# A nanobody against a FaeA-like protein

This site on a FaeA-like family protein from Enterobacterales poses a problem of mixed chemistry. A helix presents tyrosine, arginine and histidine among aliphatic side chains, and nearby strands add glutamine and leucine. A binder has to cover the nonpolar surface while accommodating a positive charge and several hydrogen-bonding groups.

All structures and outcomes here are model predictions, not experimental results. Numbering is sequential along each chain and follows no antibody scheme.

Target: MDKLTKKERIYMNLGKICSTRMGETRSTDPYLPESCWPKTREVAEECGESIYVTRHWLLQLVGEGKVNCYQGGAGRSNSLRWCIPNR

Starting nanobody: EVQLVESGGGLVQPGGSLRLSCAASGFTYGTLGTGWFRQAPGQEREFVAAIEWSDGSTDYSDSAEGRFTISRDNAKNTVYLQMNSLKPEDTGVYFCARDQATPSNGAETVWGQGTQVTVSS

Predicted starting complex, target first:
């Protein structure tokens, strides 16, 4: 497979960011802390996609059980963070 | 609970213009952005255009680029899609979709019921 859909690229790049950040923690926990989950903009920049397109596909992936979403920061609507659940 | 109502659809000749509106009413916390999607019979719903709340940035599909303009009026809680140089290929039901934060732990997309656009000579 030399070419991926936007949804597939977004999922793979999210996984890459999460794996990199897991390696940067000094914790032996099997889970990335929610404060370290990448924000929508960070995923969008890695993928070369707009914020809306990135959030759209991440929300679909949440509905499929492949991605978890966390609203970081008190009351801020643009602070959504995303991770791939460990399973 | 927020409700979205699309309007402005109709029958138009090729080369014509239409302006679609997506009005949000009810309880409207934490908008993240609004997009327009369309669906022709027997096809999947496809992205047309979007506007992001935080920075006002816009995004367009290849078919919409240069012909369609998305805009917003925050005082009216309304997002517009100006469609120029319409083609028969633009025919379909146009839906608006509002992404909004939920208070508990995430986000959701709210969809309108759709407005029909028909481009035919």
């Amino acid at each position: 497979m030399d070419k991926l859909t936007k949804k597939e690229r977004i999922y793979m790049n999210l996984g890459k960011i999460c794996s990199t950040r897991m390696g940067e923690t000094r914790s032996t926990d099997p889970y990335l802390p929610e404060s370290c989950w990448p924000k929508t903009r960070e995923v969008a920049e890695e993928c070369g996609e707009s914020i809306y397109v990135t959030r759209h596909w991440l929300l679909q992936l949440v509905g499929e059980g492949k991605v978890n979403c966390y609203q970081g920061g008190a009351g801020r609507s643009n602070s959504l963070r995303w991770c791939i659940p460990n399973r | 609970e927020v409700q979205l109502v699309e309007s402005g659809g109709g029958l138009v000749q090729p080369g014509g213009s239409l302006r679609l509106s997506c009005a949000a009413s009810g309880f409207t916390y934490g908008t993240l952005g609004t997009g327009w999607f369309r669906q022709a019979p027997g096809q999947e719903r496809e992205f047309v255009a979007a506007i992001e709340w935080s920075d006002g940035s816009t995004d367009y599909s290849d078919s919409a680029e240069g012909r369609f303009t998305i805009s917003r009026d925050n005082a009216k809680n309304t997002v517009y899609l100006q469609m120029n140089s319409l083609k028969p290929e633009d025919t379909g039901v146009y839906f608006c979709a509002r992404d909004q934060a939920t208070p508990s732990n995430g986000a959701e997309t709210v969809w309108g019921q759709g407005t029909q656009v028909t481009v035919s000579s």

At the start, binder F37, F47, A50 and D99 surround target Y52, which also hydrogen-bonds to the backbone of binder A97. Binder E52 and D99 form salt bridges with target R55. Each step mutates the incumbent, the best design so far.

## CDR3 between the helix and the strands

Step 1. In this binder, W53E with A101L is predicted to boost binding. Binder position 53, in CDR2, has no stable contact before or after. In CDR3, L101 just reaches target Q71, G75 and R76, where alanine had no steady partner. The extra reach may help, but the effects of the two mutations cannot be separated. Both enter the incumbent.

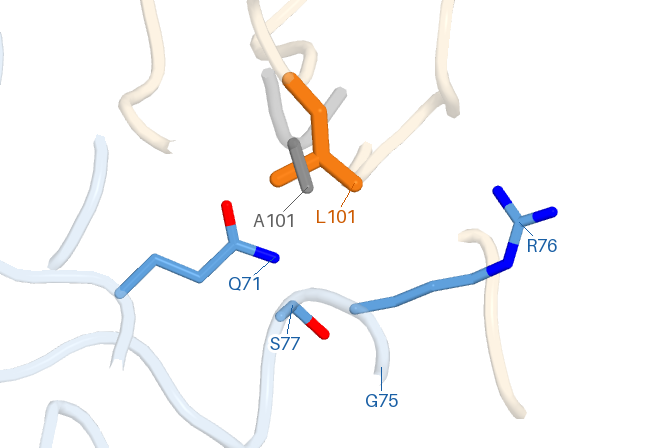
A101L beside target Q71, G75 and R76, with the old side chain gray, the new one orange and target residues blue. In every panel, a dashed line is a polar contact in that particular model; the text counts only contacts that most of the models share.

Step 2. If E108L is applied, binding is expected to stay about flat. Glutamate and leucine alike only graze target L59, so the added hydrophobic surface probably has little to bury against. The incumbent keeps E108.

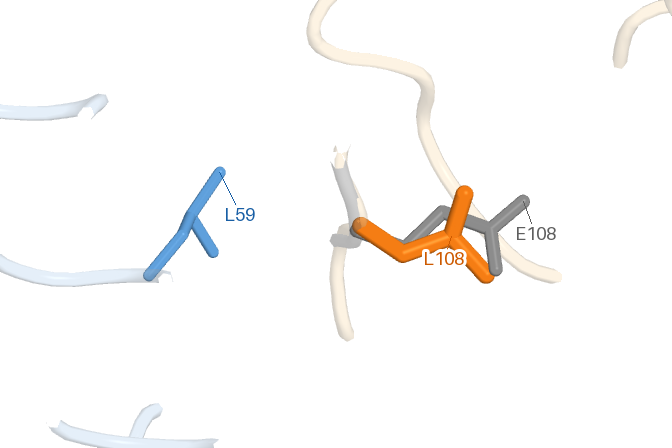
E108L beside target L59.

Step 3. For L101A with A107L, predicted binding worsens. The incumbent's A107 rests against target L59 and L80, while its L101 brushes Q71, G75 and R76. The variant cannot be placed reliably, so crowding at 107 and lost reach at 101 are only possibilities. Neither mutation is kept.

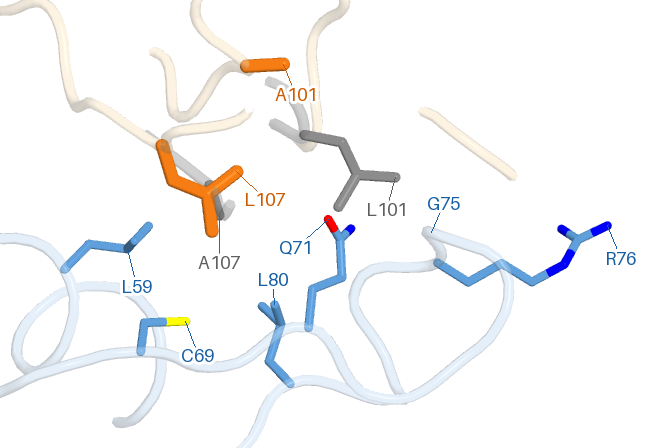
A107L and L101A with target L59, Q71, R76 and L80.

Step 4. Together, D99E and N105G boost predicted binding. Binder E99 keeps aspartate's salt bridge to target R55 and its packing with Y52 and L59, adding packing with R55 and H56 and a hydrogen bond to the H56 backbone. Where binder N105 skimmed target Q71, G105 bonds to it backbone to backbone, and binder L101 now meets target L80. Glutamate's length and glycine's flexibility may each contribute, and both carry forward.

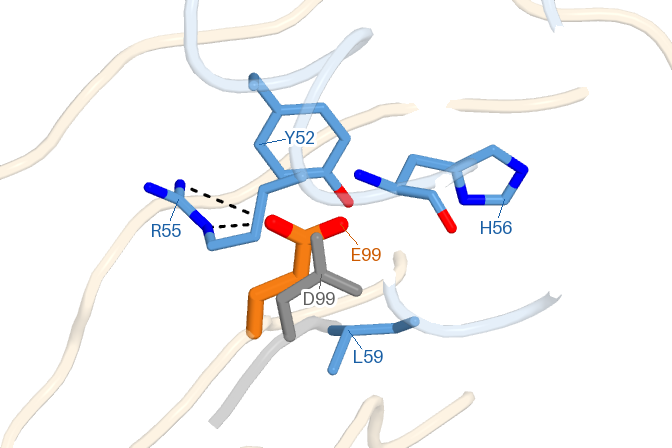
D99E among target Y52, R55, H56 and L59.

## The loops around target R55 and Q71

Step 5. If L32I and A50S are applied, binding is expected to fall sharply. Binder L32 lies against target R55 and hydrogen-bonds to it through its own backbone, and binder A50 touches target Y52. No dependable pose emerges for the variant. Branching near the backbone at 32 or a hydroxyl beside the tyrosine could be responsible. The incumbent stands.

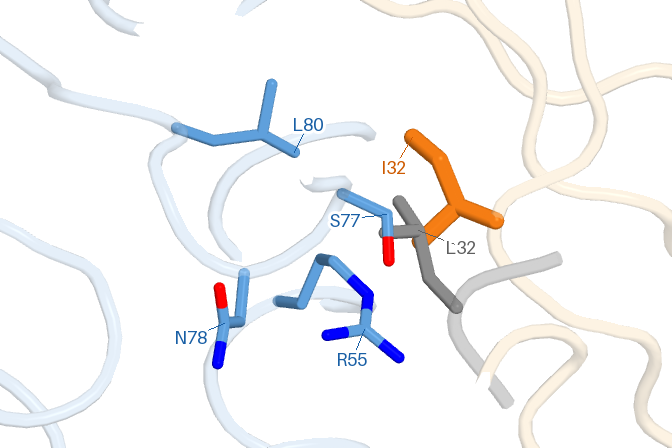
L32I near target R55, S77, N78 and L80.

Step 6. With G33E and E52Y, modelled binding worsens greatly. Binder G33 lightly touches target Y52 and R55, while binder E52 packs against I51 and pairs with R55. Tyrosine cannot supply that salt bridge, and glutamate needs far more room than glycine, but without a reliable pose the cause stays open. Both are dropped.

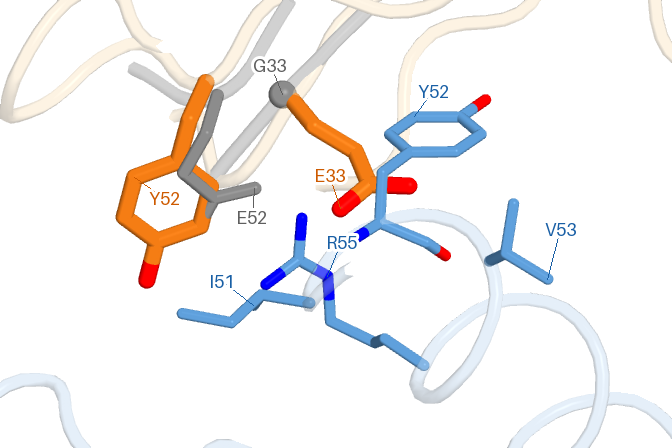
E52Y and G33E laid onto the earlier design's pose, with target I51, Y52 and R55.

Step 7. In this binder, L101A alone is predicted to reduce binding. Leucine packs against target Q71 and L80, whereas alanine only grazes S77. The backbone bond from binder G105 to Q71 disappears, and binder D59 comes near the like-charged target E49, although binder E99 gains a hydrogen bond to target H56. A sizeable nonpolar side chain at 101 seems to steady CDR3 against the strands. L101 stays.

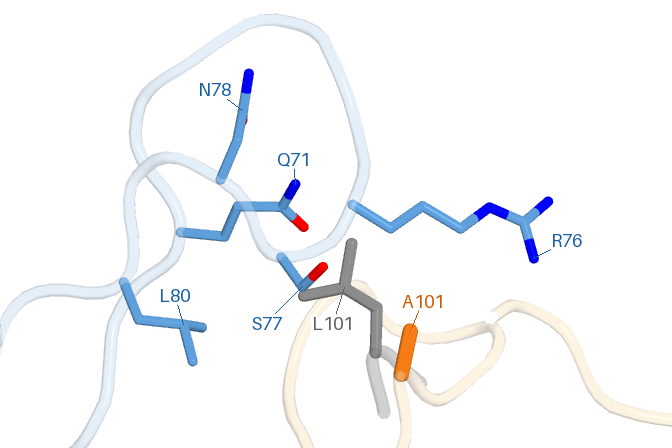
L101A near target Q71, S77 and L80.

Step 8. If L32Y and T109L are introduced, computed binding goes far down. Binder Y32 packs against target R55 and L80 and hydrogen-bonds to Q71, but lacks leucine's backbone bond to R55. Binder L109 covers target H56, L59 and Q60, where threonine only brushed L59. Meanwhile binder E52 loses target I51, and binder L101 loses L80. The larger residues may make their contacts by shifting the rest of the interface. Neither is retained.

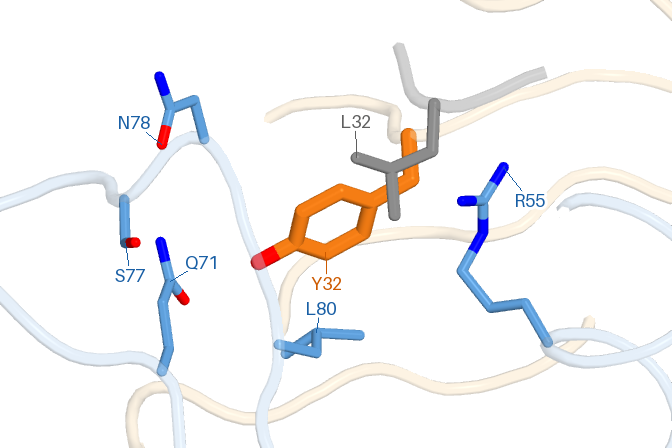
L32Y among target R55, Q71 and L80.

Step 9. For E99H, predicted binding improves greatly. Histidine packs against the same target residues, Y52, R55, H56 and L59, with a hydrogen bond to R55 replacing the salt bridge. The bond to the H56 backbone goes, as do binder L32's backbone bond to R55 and binder L101's packing with target L80. These contacts do not explain the gain, though a flat, largely neutral ring may tolerate burial better than a carboxylate. H99 joins the incumbent.

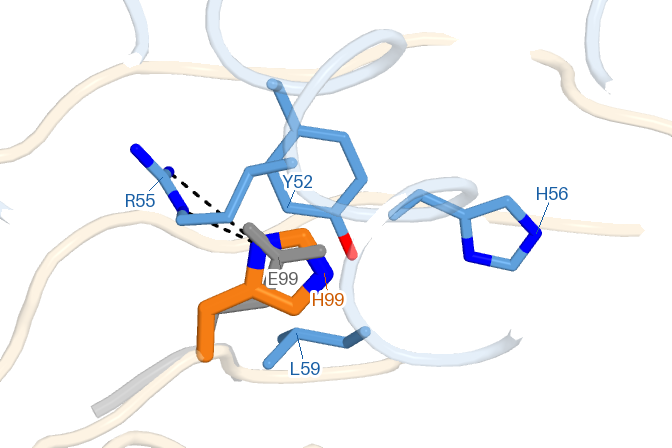
E99H among target Y52, R55, H56 and L59.

Step 10. In this binder, A50I is predicted to reduce binding severely. Alanine's methyl group sits against target Y52, and the isoleucine variant finds no trustworthy pose. The space beside the ring is probably too tight for a branched side chain. A50 remains.

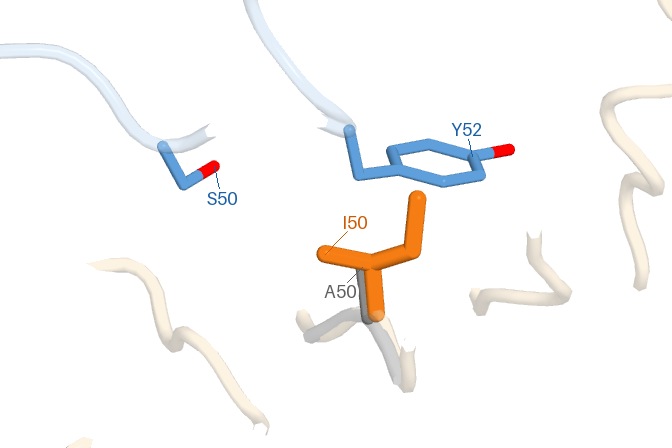
A50I laid onto the earlier design's pose, beside target S50 and Y52.

Step 11. If L101M is applied, binding is expected to stay roughly level. Methionine keeps leucine's contact with target Q71 and also reaches L80, to no evident benefit. Taken with the alanine result, this suggests that either long nonpolar side chain is enough. The incumbent keeps leucine.

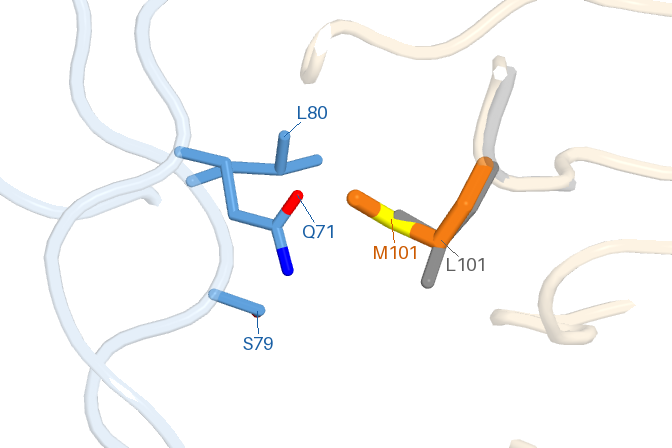
L101M beside target Q71, S79 and L80.

## CDR1 and CDR3 around target Y52

Step 12. With G33A and H99E, predicted binding worsens greatly. Binder A33 presses on target Y52, which glycine only brushed, while binder E99 restores the R55 salt bridge but leaves target H56. Binder G35 loses its backbone hydrogen bond to Y52, and binder E52 and D59 stop packing against target I51 and S50, respectively. Undoing step 9 could account for the decline, so alanine's share is unknown. Both are discarded.

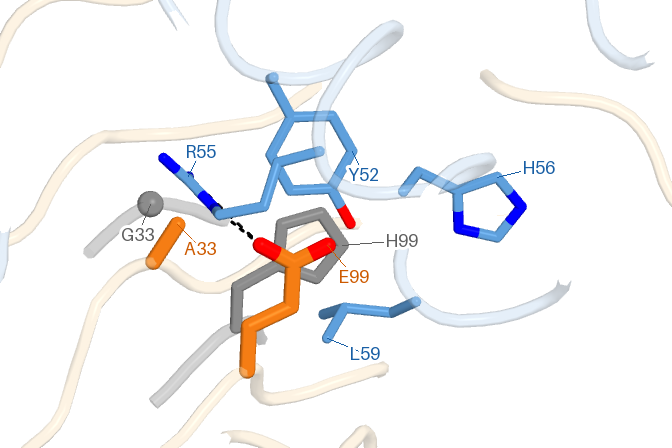
H99E and G33A with target Y52, R55, H56 and L59.

Step 13. Together, T34L and G35I sharply reduce modelled binding. Binder T34 makes only glancing contact with target Y52, whereas the G35 backbone hydrogen-bonds to it. The variant has no reliable placement. Added bulk may block that close approach, though this pair cannot show which mutation matters. The incumbent is unchanged.

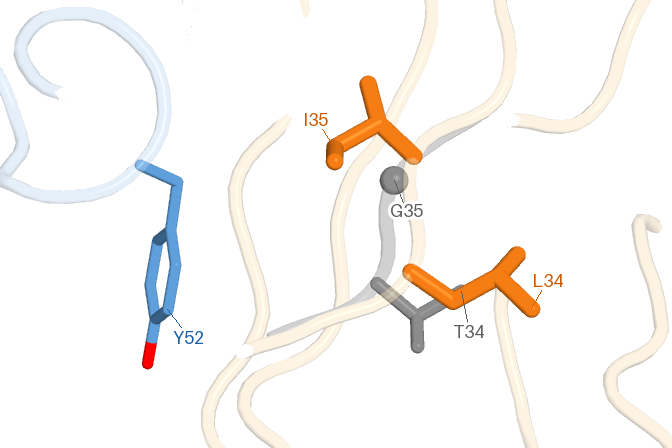
G35I and T34L beside target Y52.

Step 14. If G33R is applied, binding is expected to drop steeply. Glycine sits at the edge of target Y52 and R55, and the arginine variant cannot be positioned with confidence. Its size is a likely obstacle, perhaps compounded by repulsion from R55. G33 stays.

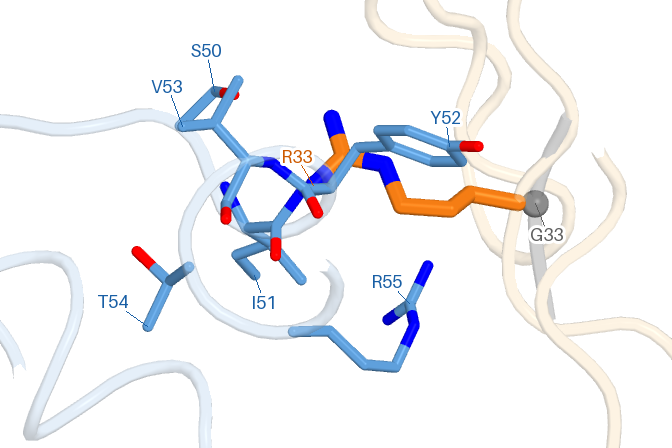
G33R laid onto the earlier design's pose, near target I51, Y52 and R55.

Step 15. For G35R with L101I, computed binding is far worse. The incumbent's G35 bonds to target Y52 and its L101 leans on target Q71, but no credible pose shows what replaces these contacts. Arginine plausibly crowds the tyrosine, although a cost from isoleucine cannot be excluded. Neither carries forward.

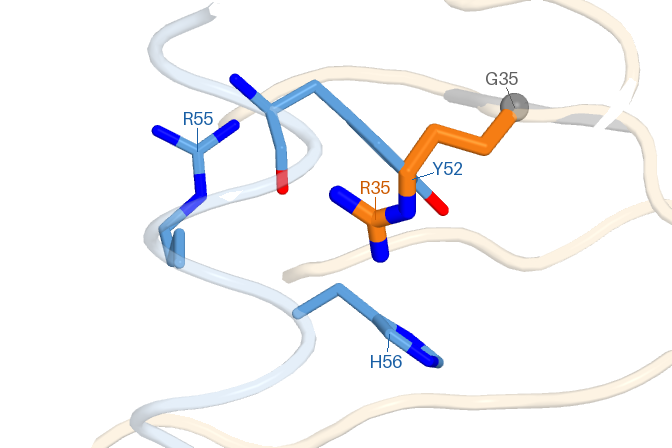
G35R laid onto the earlier design's pose, near target Y52, R55 and H56.

Step 16. In this binder, H99E with T109L is predicted to reduce binding greatly. Binder E99 forms a salt bridge with target R55 and bonds to the H56 backbone, but lacks histidine's packing against H56. Binder L109 settles against target L59 and Q60, while binder E52 loses target I51. Removing histidine is a sufficient explanation, and the added packing at 109 does not make up for it. The incumbent holds.

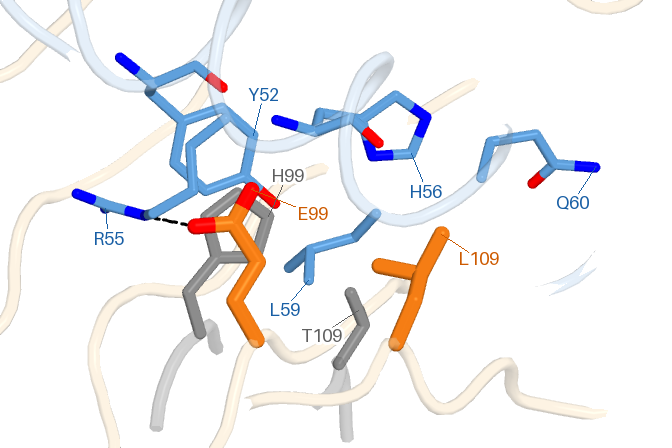
H99E and T109L with target Y52, R55, H56, L59 and Q60.

Step 17. If G33D is introduced, predicted binding goes far down. Aspartate packs against target Y52 and gains a salt bridge to R55. However, binder L32 comes off R55, binder G35 loses its bond to Y52, and binder E52 leaves target I51. Since both charges fare badly at 33, lack of room is the likelier cause. The mutation is dropped.

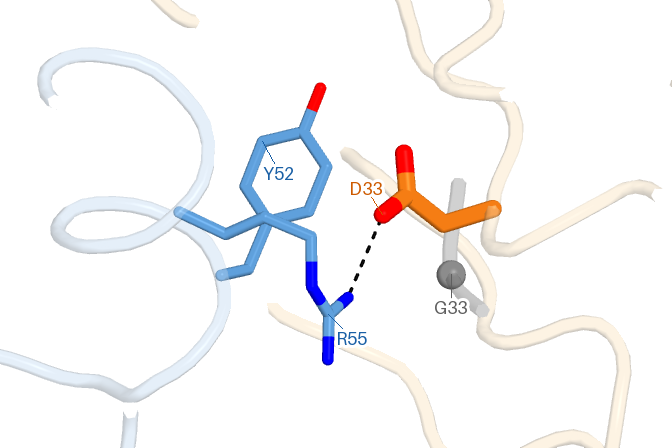
G33D beside target Y52 and R55.

Step 18. With G35I alone, modelled binding worsens greatly, and no reliable pose is found. Isoleucine presumably keeps the binder backbone from approaching target Y52 as glycine does. This mutation is therefore enough to produce a loss like that of step 13, leaving the effect of T34L unknown. G35 is retained.

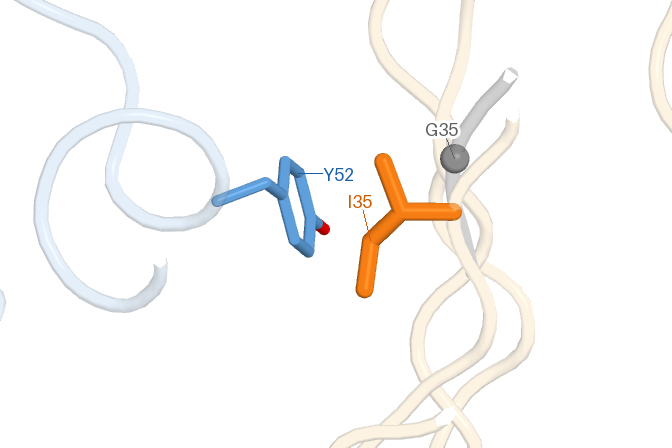
G35I beside target Y52.

## The whole interface

The best design is the incumbent from step 9, which differs from the start by W53E, D99H, A101L and N105G. It is predicted to bind far better than the starting nanobody, and its interface is modelled with confidence.

Final nanobody: EVQLVESGGGLVQPGGSLRLSCAASGFTYGTLGTGWFRQAPGQEREFVAAIEESDGSTDYSDSAEGRFTISRDNAKNTVYLQMNSLKPEDTGVYFCARHQLTPSGGAETVWGQGTQVTVSS

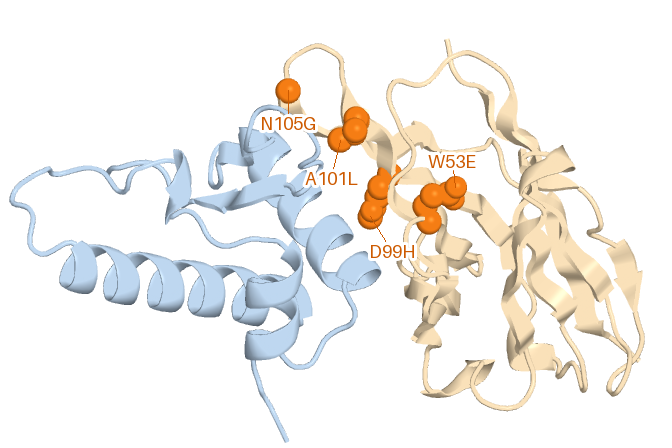
The final complex, with the target pale blue, the binder pale orange and side chains that differ from the start as orange spheres.

The predictions favor a close enclosure of target Y52. Binder F37 and F47 supply aromatic packing, A50 a small nonpolar contact, and G35 and A97 backbone hydrogen bonds. Along the helix, histidine is preferred to glutamate at binder position 99. Binder L32 and E52 meet target R55, binder W111 rests on target H56, and binder D59 hydrogen-bonds to target S50, though none of these supporting residues is tested alone.

At the strands, the predictions favor leucine or methionine at binder position 101 against target Q71, accompanied by binder G105's backbone bond to Q71 and binder A107 against target L80. They argue against shrinking 101 to alanine, placing bulky or charged residues at binder G33, or adding bulk at G35 or A50. A new salt bridge or extra packing appears to be a poor trade when it disturbs the fit around target I51 and Y52.